Sequence variants of an 83-residue minibinder against an AlpA family phage regulatory protein

The target is an AlpA family phage regulatory protein from unclassified Cellvibrio; the sequence shown may be one domain of it.

Target sequence: MNLKVLRKPEVLATTGWSRSTLHVRIKENLFVPPISLGERAIGFLAHETDAVLAAMISGKSKEQIKALVASLVAQRKNEGATQ

Starting binder sequence: MKKLSKEKDEMLKKEMFEDVLLFKDENEEKIWKEIEKLKKEEGELSFSELAELVLEAMKEYYDKEDYEFMKKLFKEMEEKAAQ

Backbone model:
Amino acid sequence: MNLKVLRKPEVLATTGWSRSTLHVRIKENLFVPPISLGERAIGFLAHETDAVLAAMISGKSKEQIKALVASLVAQRKNEGATQ
Amino acid sequence: MKKLSKEKDEMLKKEMFEDVLLFKDENEEKIWKEIEKLKKEEGELSFSELAELVLEAMKEYYDKEDYEFMKKLFKEMEEKAAQ
């Protein structure tokens, strides 16, 4: 798996969301939480962004998207160990 | 008058700074300096006092829509904790 990190402007451009919409979706577990890139910097894993967008495009329910988000976050702990 | 327990007050302050980090524009070094200063003083201020100062700092750097979103967010956080 190739890990690519997107910064917030890229995520907003890709989704078409406002900053506040992105914020609300993250707080509601309808989008993935960011990862830390340092002291005060955050980013988003590109493959996670793609997965959530694909689920939205295919018409998944909010509950299905929340389950997907939880699964993606859980996979983060395995990325350094299982490759 | 709804006085928050010390435990709830500290929890709200932690949550507020997490929300600010999630929301902030990476290009706004000056606002980050002001937020960092306020974070060092958080033990001396209530959530309500600190939120007012954080919002005042944000007012200089965010457009009205983003500022009003954060203002509403902090107000709702406090109201929910007071119930």

Every structure and every verdict on binding reported here comes from computation, not from experiment.

The first variant carries F23D + K24E, both in the binder, as are all substitutions below. In the starting design, F23 sits on helix 1, where it packs on the target's R19 and H23 and its backbone hydrogen-bonds to K8. K24, in the loop that follows, makes a backbone hydrogen bond to K8 and a side-chain hydrogen bond to the backbone of R40. Predicted effect: strongly unfavorable for binding. The starting design remains the running best. The model does not place this variant reliably, so no new contacts can be read. The loss of an aromatic side chain at 23 is a likely contributor, but the two substitutions are not separated.

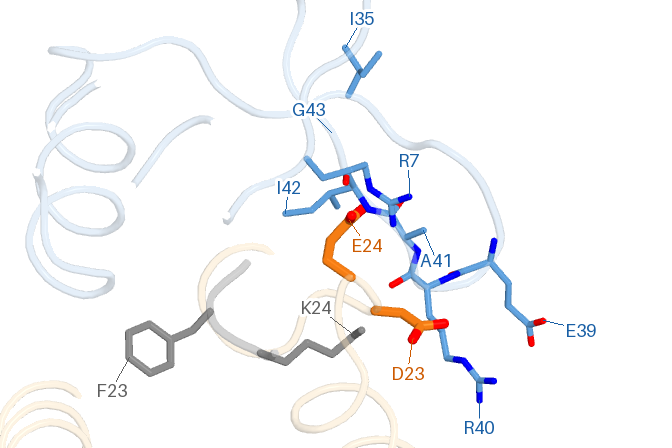
F23D + K24E laid onto the earlier design's pose, with the old side chains in gray, the new ones in orange and target residues including R7, R40 and I42 in blue. Dashes in these pictures mark polar contacts in a single prediction; the text follows the consensus of the predictions, so the two can differ.

The next variant carries F69G alone. F69 lies on helix 4 and packs on the target's S20, H23 and V24. Introduced into the running best, F69G is predicted to produce a large loss in binding to the target, and it is not kept. The modelled complex loses its definition, and no contact can be assigned to G69. Glycine has no side chain to fill the space of a phenyl ring, which probably accounts for the result.

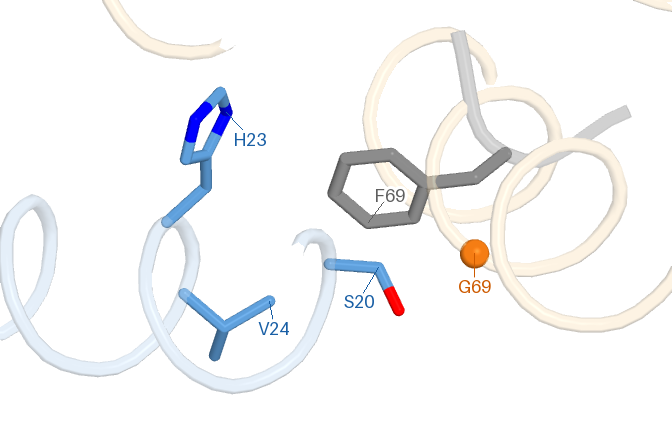
Close-up of F69G with the target's S20, H23 and V24.

The next variant carries F23W + E26D. F23 packs on the target's R19 and H23, with its backbone bonded to K8; E26, in the loop after helix 1, forms a salt bridge with R7. Our model estimates that F23W + E26D leaves binding about unchanged, so the running best stays as it is. W23 keeps the old contacts and adds packing on S20 and a backbone hydrogen bond to R19. D26 keeps the salt bridge with R7 and packs on A41. Elsewhere, the binder's D66 loses its salt bridge with R19, and L73 shifts its packing from H23 to K27. The gains and losses may roughly offset each other.

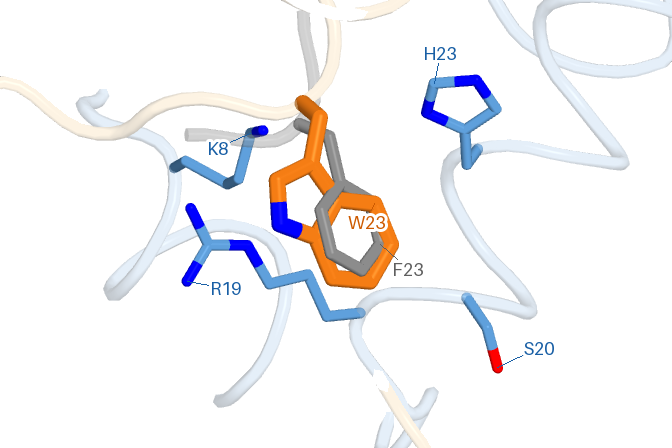
Close-up of F23W with the target's K8, R19, S20 and H23.

The next variant carries D19E + F23Y, two close relatives of the original residues on helix 1. D19 packs on the target's H23 and forms a salt bridge with K27; F23 has the contacts described above. Predicted effect: unfavorable for binding. Neither substitution is carried forward. The model has no settled placement for E19 or Y23. Because the charge at 19 and the aromatic ring at 23 are both retained, the contacts do not explain the loss.

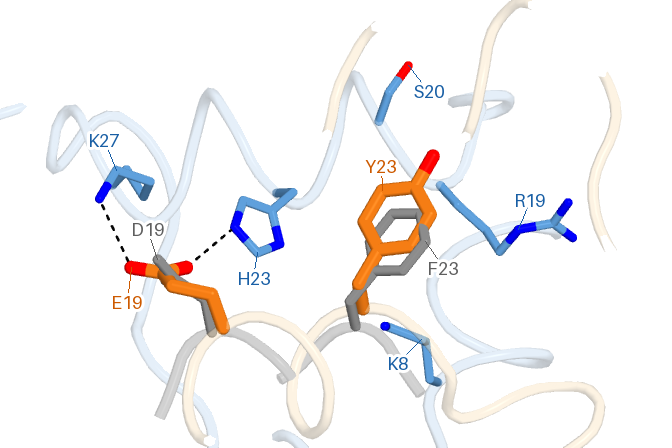
Close-up of D19E + F23Y with the target's K8, R19, S20, H23 and K27.

The next variant carries K24E + W32F. K24 bonds to the target's K8 through its backbone and to the backbone of R40 through its side chain. W32, on helix 2, packs on R40. Introduced into the running best, K24E + W32F is predicted to produce a large loss in binding to the target, and the running best is unchanged. Confidence in the modelled pose collapses, leaving no contacts to compare. A glutamate near K8 and R40 should be attractive on charge alone, so simple electrostatics does not explain the outcome.

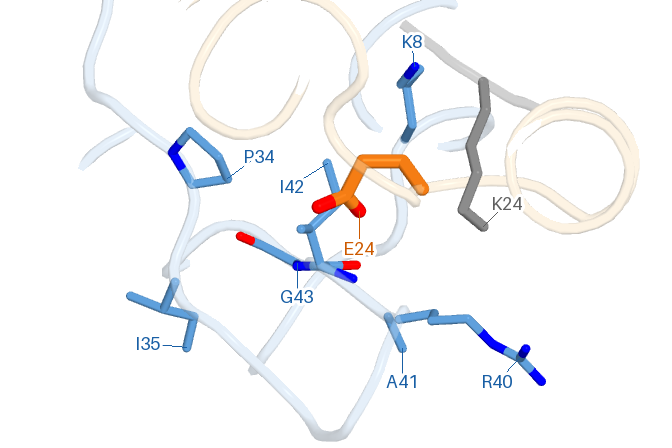
K24E laid onto the earlier design's pose, with target residues including K8, P34, R40 and I42.

The next variant carries K24A alone, removing the side chain that reaches the backbone of the target's R40. Our model estimates that K24A improves binding, and it becomes part of the running best. A24 itself makes only marginal contact with K8 and R19. Nearby, the binder's E26 now packs on R40 and A41, while D66 loses its salt bridge with R19. The lysine side chain therefore seems dispensable; a small, neutral residue may suit a site next to the positively charged R40.

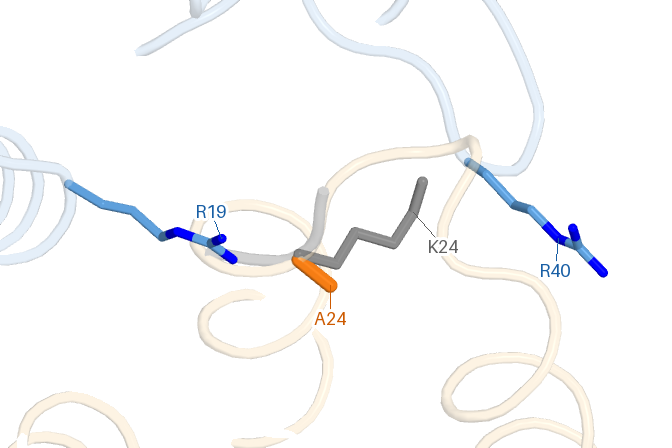
Close-up of K24A with the target's R19 and R40.

The next variant carries L22N + E26H. L22, on helix 1, packs on the target's H23, I26 and P34 and bonds to K8 through its backbone. E26 forms a salt bridge with R7 and packs on R40 and A41. Predicted effect: strongly unfavorable for binding. The running best stays in place. N22 keeps only the backbone hydrogen bond, and H26 packs on R7 and P9 without the salt bridge. A polar side chain is a poor substitute for leucine against I26 and P34, though the loss at 26 may matter as much.

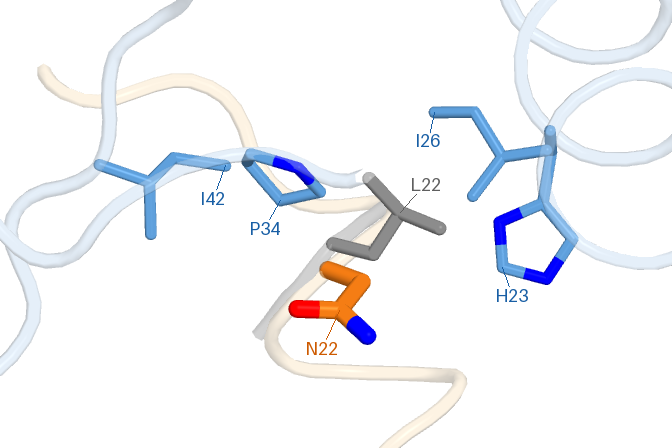
Close-up of L22N with the target's H23, I26, P34 and I42.

The next variant carries E29G + E36L. Both glutamates are on helix 2, and both form salt bridges with the target's R40. Introduced into the running best, E29G + E36L is predicted to produce a large loss in binding to the target, and neither change is kept. G29 has no lasting contact and L36 only grazes R40. The binder's Y62 and D66 do pick up contacts with R19, evidently without compensating. Losing two negative charges beside an arginine is the likely reason.

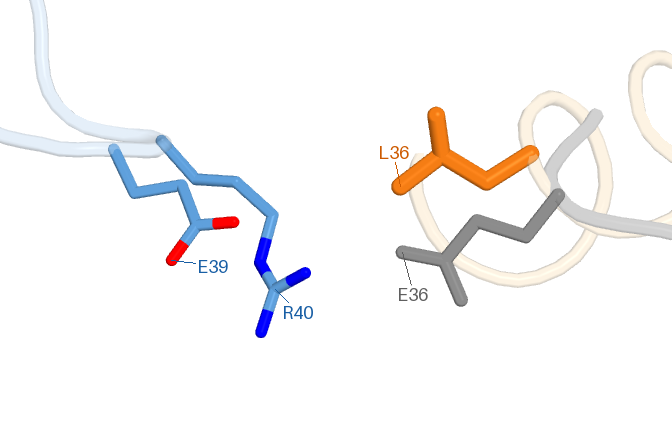
Close-up of E36L with the target's E39 and R40.

The next variant carries D19S + F23W + A24K + L73V. In the running best, D19 hydrogen-bonds to the target's H23, packs on H23 and K27 and forms a salt bridge with K27. F23 packs on R19, S20 and H23, A24 makes slight contact with K8 and R19, and L73, on helix 4, packs on H23. Our model estimates that this combination strongly diminishes binding, and the running best is unchanged. W23 reproduces the contacts of F23, and K24 has a backbone hydrogen bond to K8. S19 and V73, however, make only weak contact. The lost charge at 19 is a plausible cause, but the four changes cannot be ranked.

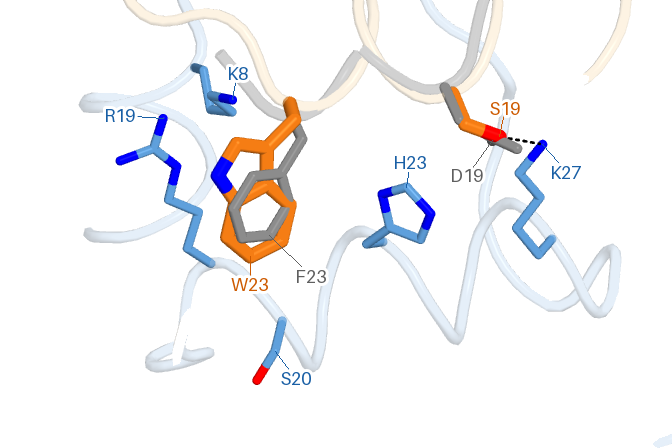
Close-up of D19S + F23W with the target's K8, R19, S20, H23 and K27.

The next variant carries L21K + Y61T. L21, on helix 1, packs on the target's R40 and I42; Y61, on helix 3, has no steady contact with the target. Predicted effect: favorable for binding. Both substitutions enter the running best. K21 hydrogen-bonds to S36 and to the backbone of G38, and packs on R40, A41 and I42. T61 remains out of contact. The new polar contacts of K21 are the likelier source of the gain, although Y61T is not tested separately.

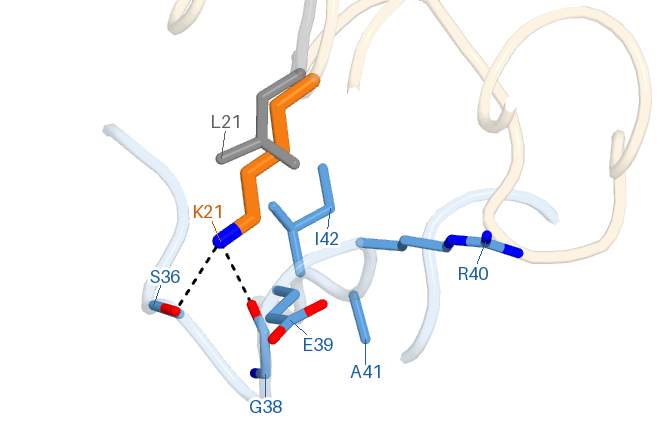
Close-up of L21K with the target's S36, G38, E39, R40, A41 and I42.

The next variant carries D25E + E26R, neighbors in the loop after helix 1. D25 forms salt bridges with the target's K8 and R19; E26 forms one with R7 and packs on R40 and A41. Introduced into the running best, D25E + E26R is predicted to produce a large loss in binding to the target, and it is set aside. The resulting pose is too uncertain to yield contacts. An arginine at 26 would face the like charges of R7 and R40, a probable source of repulsion; the share due to D25E is unknown.

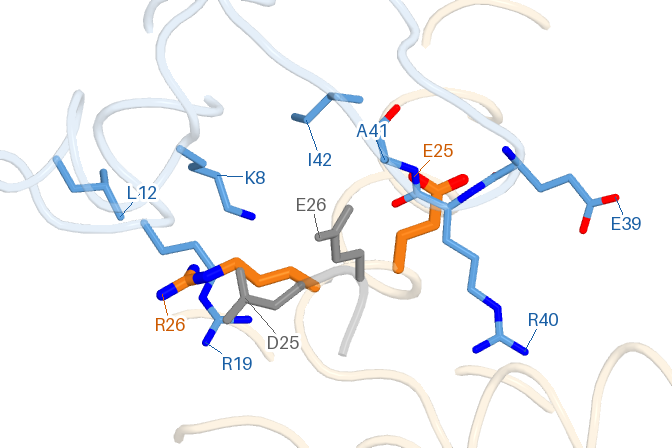
D25E + E26R laid onto the earlier design's pose, with target residues including K8, R19, R40 and I42.

The next variant carries K2I + E44N + L53K + L73F. Only L73 touches the target, packing on H23; the other three positions have no steady contact before or after. Our model estimates that the combination improves binding, and all four substitutions join the running best. F73 packs on both H23 and K27. The binder's Y62 and D66 also regain contacts with R19, by hydrogen bonding and packing and by a salt bridge respectively. The larger aromatic side chain at 73 offers a reasonable explanation, but the other three changes may contribute.

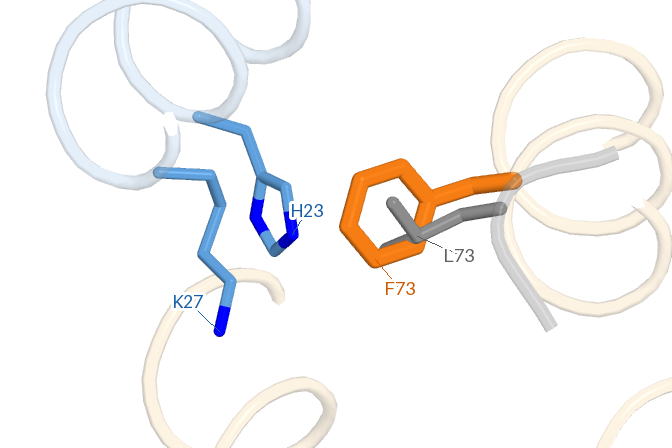
Close-up of L73F with the target's H23 and K27.

The next variant carries L22M + E26Q + E36L + F73E. L22 packs on the target's H23, I26 and P34; E26 pairs with R7 and packs on R40; E36 pairs with R40; F73 packs on H23 and K27. Predicted effect: strongly unfavorable for binding. The running best is retained. M22 keeps the contacts of leucine and adds K27, and Q26 still hydrogen-bonds to R7, but L36 and E73 make little contact. K21 also loses its hydrogen bonds. The removal of negative charge at 26 and 36, close to arginines, probably contributes.

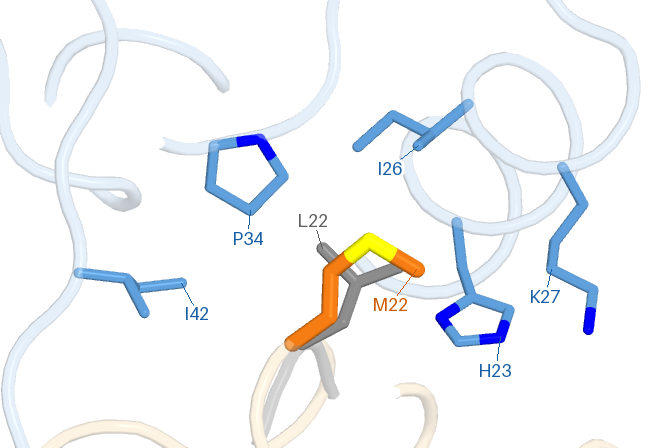
Close-up of L22M with the target's H23, I26, K27, P34 and I42.

The next variant carries D19E + K21Y + Y62G + F73L. D19 serves H23 and K27 of the target, K21 bonds to S36 and G38 and packs on R40 and I42, Y62 bonds to and packs on R19, and F73 packs on H23 and K27. Introduced into the running best, this combination is predicted to produce a large loss in binding to the target, and none of it is kept. E19 holds its salt bridge and adds a hydrogen bond to H23, but Y21 and G62 have no steady contact and L73 barely reaches H23. The loss of side-chain contact at three positions likely outweighs what E19 retains.

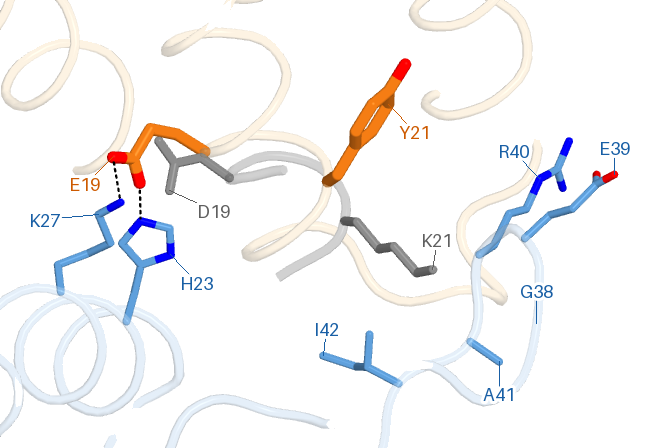
Close-up of D19E + K21Y with target residues including H23, K27, G38, R40 and I42.

The next variant carries L22Y + F23K + E28Q + E36Y. L22 packs on the target's H23, I26 and P34, F23 on R19, S20 and H23; E28, in the loop before helix 2, pairs with R19, and E36 with R40. Our model estimates that the combination strongly diminishes binding, so the running best stands. The interface cannot be modelled with any certainty, and the new side chains have no assignable partners. Lysine at 23 would bring positive charge near K8 and R19, a likely penalty among several.

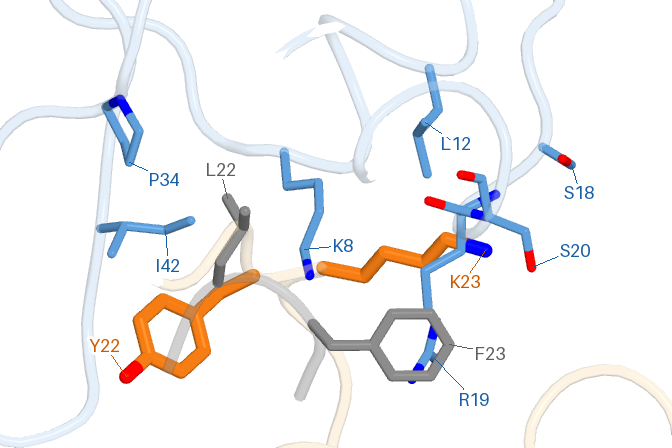
L22Y + F23K laid onto the earlier design's pose, with target residues including K8, R19, S20, P34 and I42.

The next variant carries E28Q alone, which tests the salt bridge between E28 and the target's R19. Predicted effect: unfavorable for binding. The substitution is not adopted. Q28 has no steady contact, and the binder's Y62 loses its hydrogen bond to R19. Glutamine is close to glutamate in size but uncharged, so the missing negative charge is the likely cause.

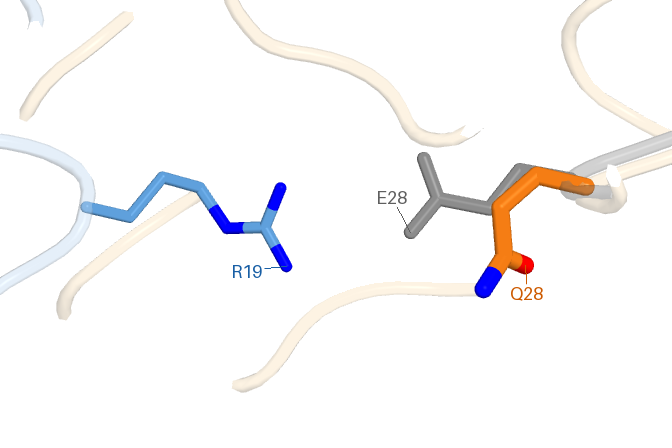
Close-up of E28Q with the target's R19.

The next variant carries D19T alone. D19 packs on the target's H23 and pairs with K27. Introduced into the running best, D19T is predicted to produce a large loss in binding to the target, and D19 is kept. T19 still packs on H23 but has no salt bridge with K27. K21, two residues along, loses its hydrogen bonds to S36 and G38 and its packing on R40. The absent negative charge opposite K27 is the probable origin.

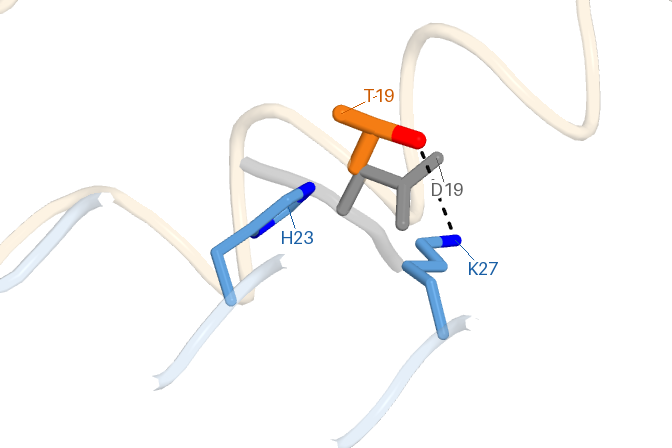
Close-up of D19T with the target's H23 and K27.

The next variant carries E26V + E28V. E26 pairs with the target's R7 and packs on R40; E28 pairs with R19. Our model estimates that E26V + E28V strongly diminishes binding, and the running best does not change. V26 only brushes R40 and V28 finds no steady partner, while K21 loses its bond to S36 and Y62 its bond to R19. Uncharged valines cannot replace the two salt bridges, which is a sufficient, if unproven, explanation.

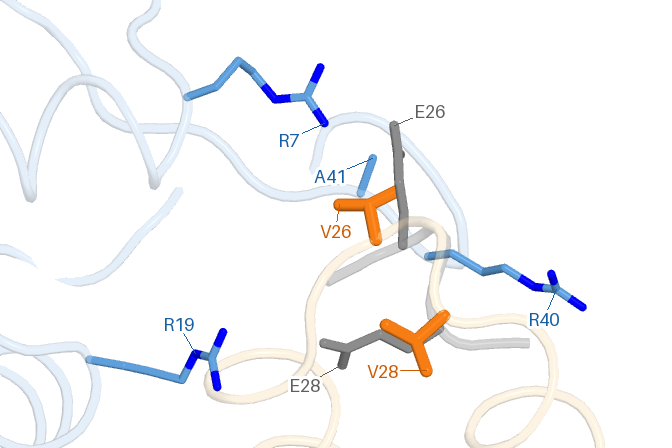
Close-up of E26V + E28V with the target's R7, R19, R40 and A41.

The next variant carries E15L + A24E + Y62E + D66F. E15 has no steady contact in the running best; A24 bonds to the target's K8 through its backbone, Y62 bonds to and packs on R19, and D66, on helix 4, pairs with R19. Predicted effect: strongly unfavorable for binding. All four substitutions are dropped. The model again gives no dependable pose. D66F removes a negative charge facing R19, a possible factor, but the contacts do not show which change dominates.

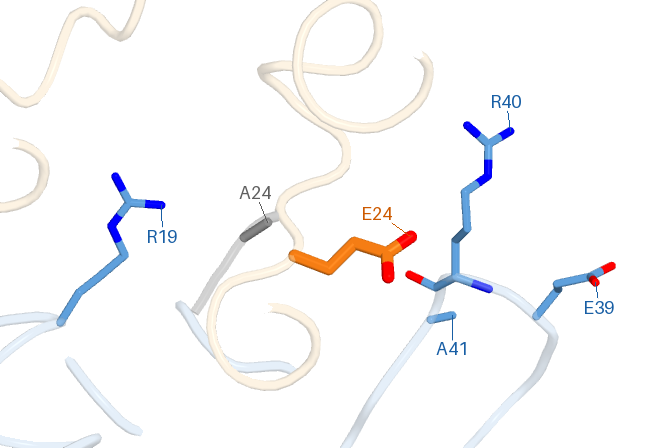
Close-up of A24E with the target's R19, E39, R40 and A41.

The best design overall is therefore the starting sequence with K24A + L21K + Y61T + K2I + E44N + L53K + L73F. It is predicted to bind far better than the starting design.

Best design sequence: MIKLSKEKDEMLKKEMFEDVKLFADENEEKIWKEIEKLKKEEGNLSFSELAEKVLEAMKETYDKEDYEFMKKFFKEMEEKAAQ

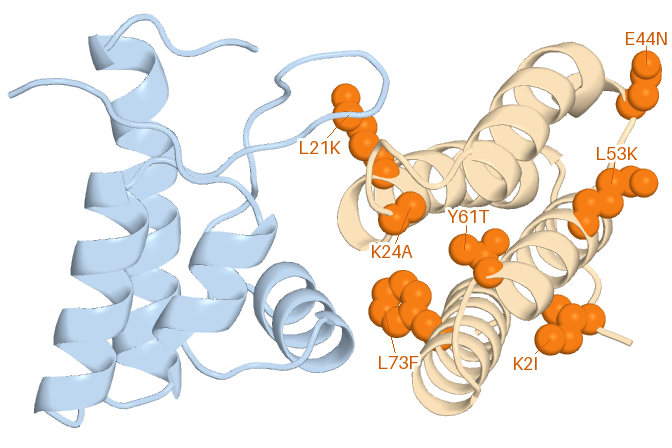
The whole final complex, with the target in pale blue, the binder in pale orange and the side chains that differ from the start as orange spheres.

The predictions favor a binder that presents acidic side chains to this target's basic surface. D19 faces K27, D25 faces K8 and R19, E26 faces R7, E28 and D66 face R19, and E29 and E36 face R40. The evidence is firmest at 19 and 28, where single substitutions to uncharged residues are unfavorable. At 25, 26, 29, 36 and 66 it comes only from combinations. Charge is not the whole requirement, since both variants with D19E also lose.

Between these charges, the predictions favor hydrophobic and aromatic side chains. F69 is needed against S20, H23 and V24, as its single replacement by glycine shows. An aromatic residue at 23 suits R19, S20 and H23; tryptophan appears tolerated, while the variant with tyrosine loses for unclear reasons. Leucine at 22 and phenylalanine at 73 are the best choices found, though their alternatives were tested only in company. W32 and Y62 contact R40 and R19, with similarly indirect support.

Position 21 favors a lysine that can reach S36 and G38, and position 24 favors small, neutral alanine over lysine; every variant with glutamate at 24 loses, always alongside other changes. The features to avoid are neutral or basic replacements for the acidic residues, polar or shortened side chains where the binder packs on H23 and its neighbors, and glycine at contact positions.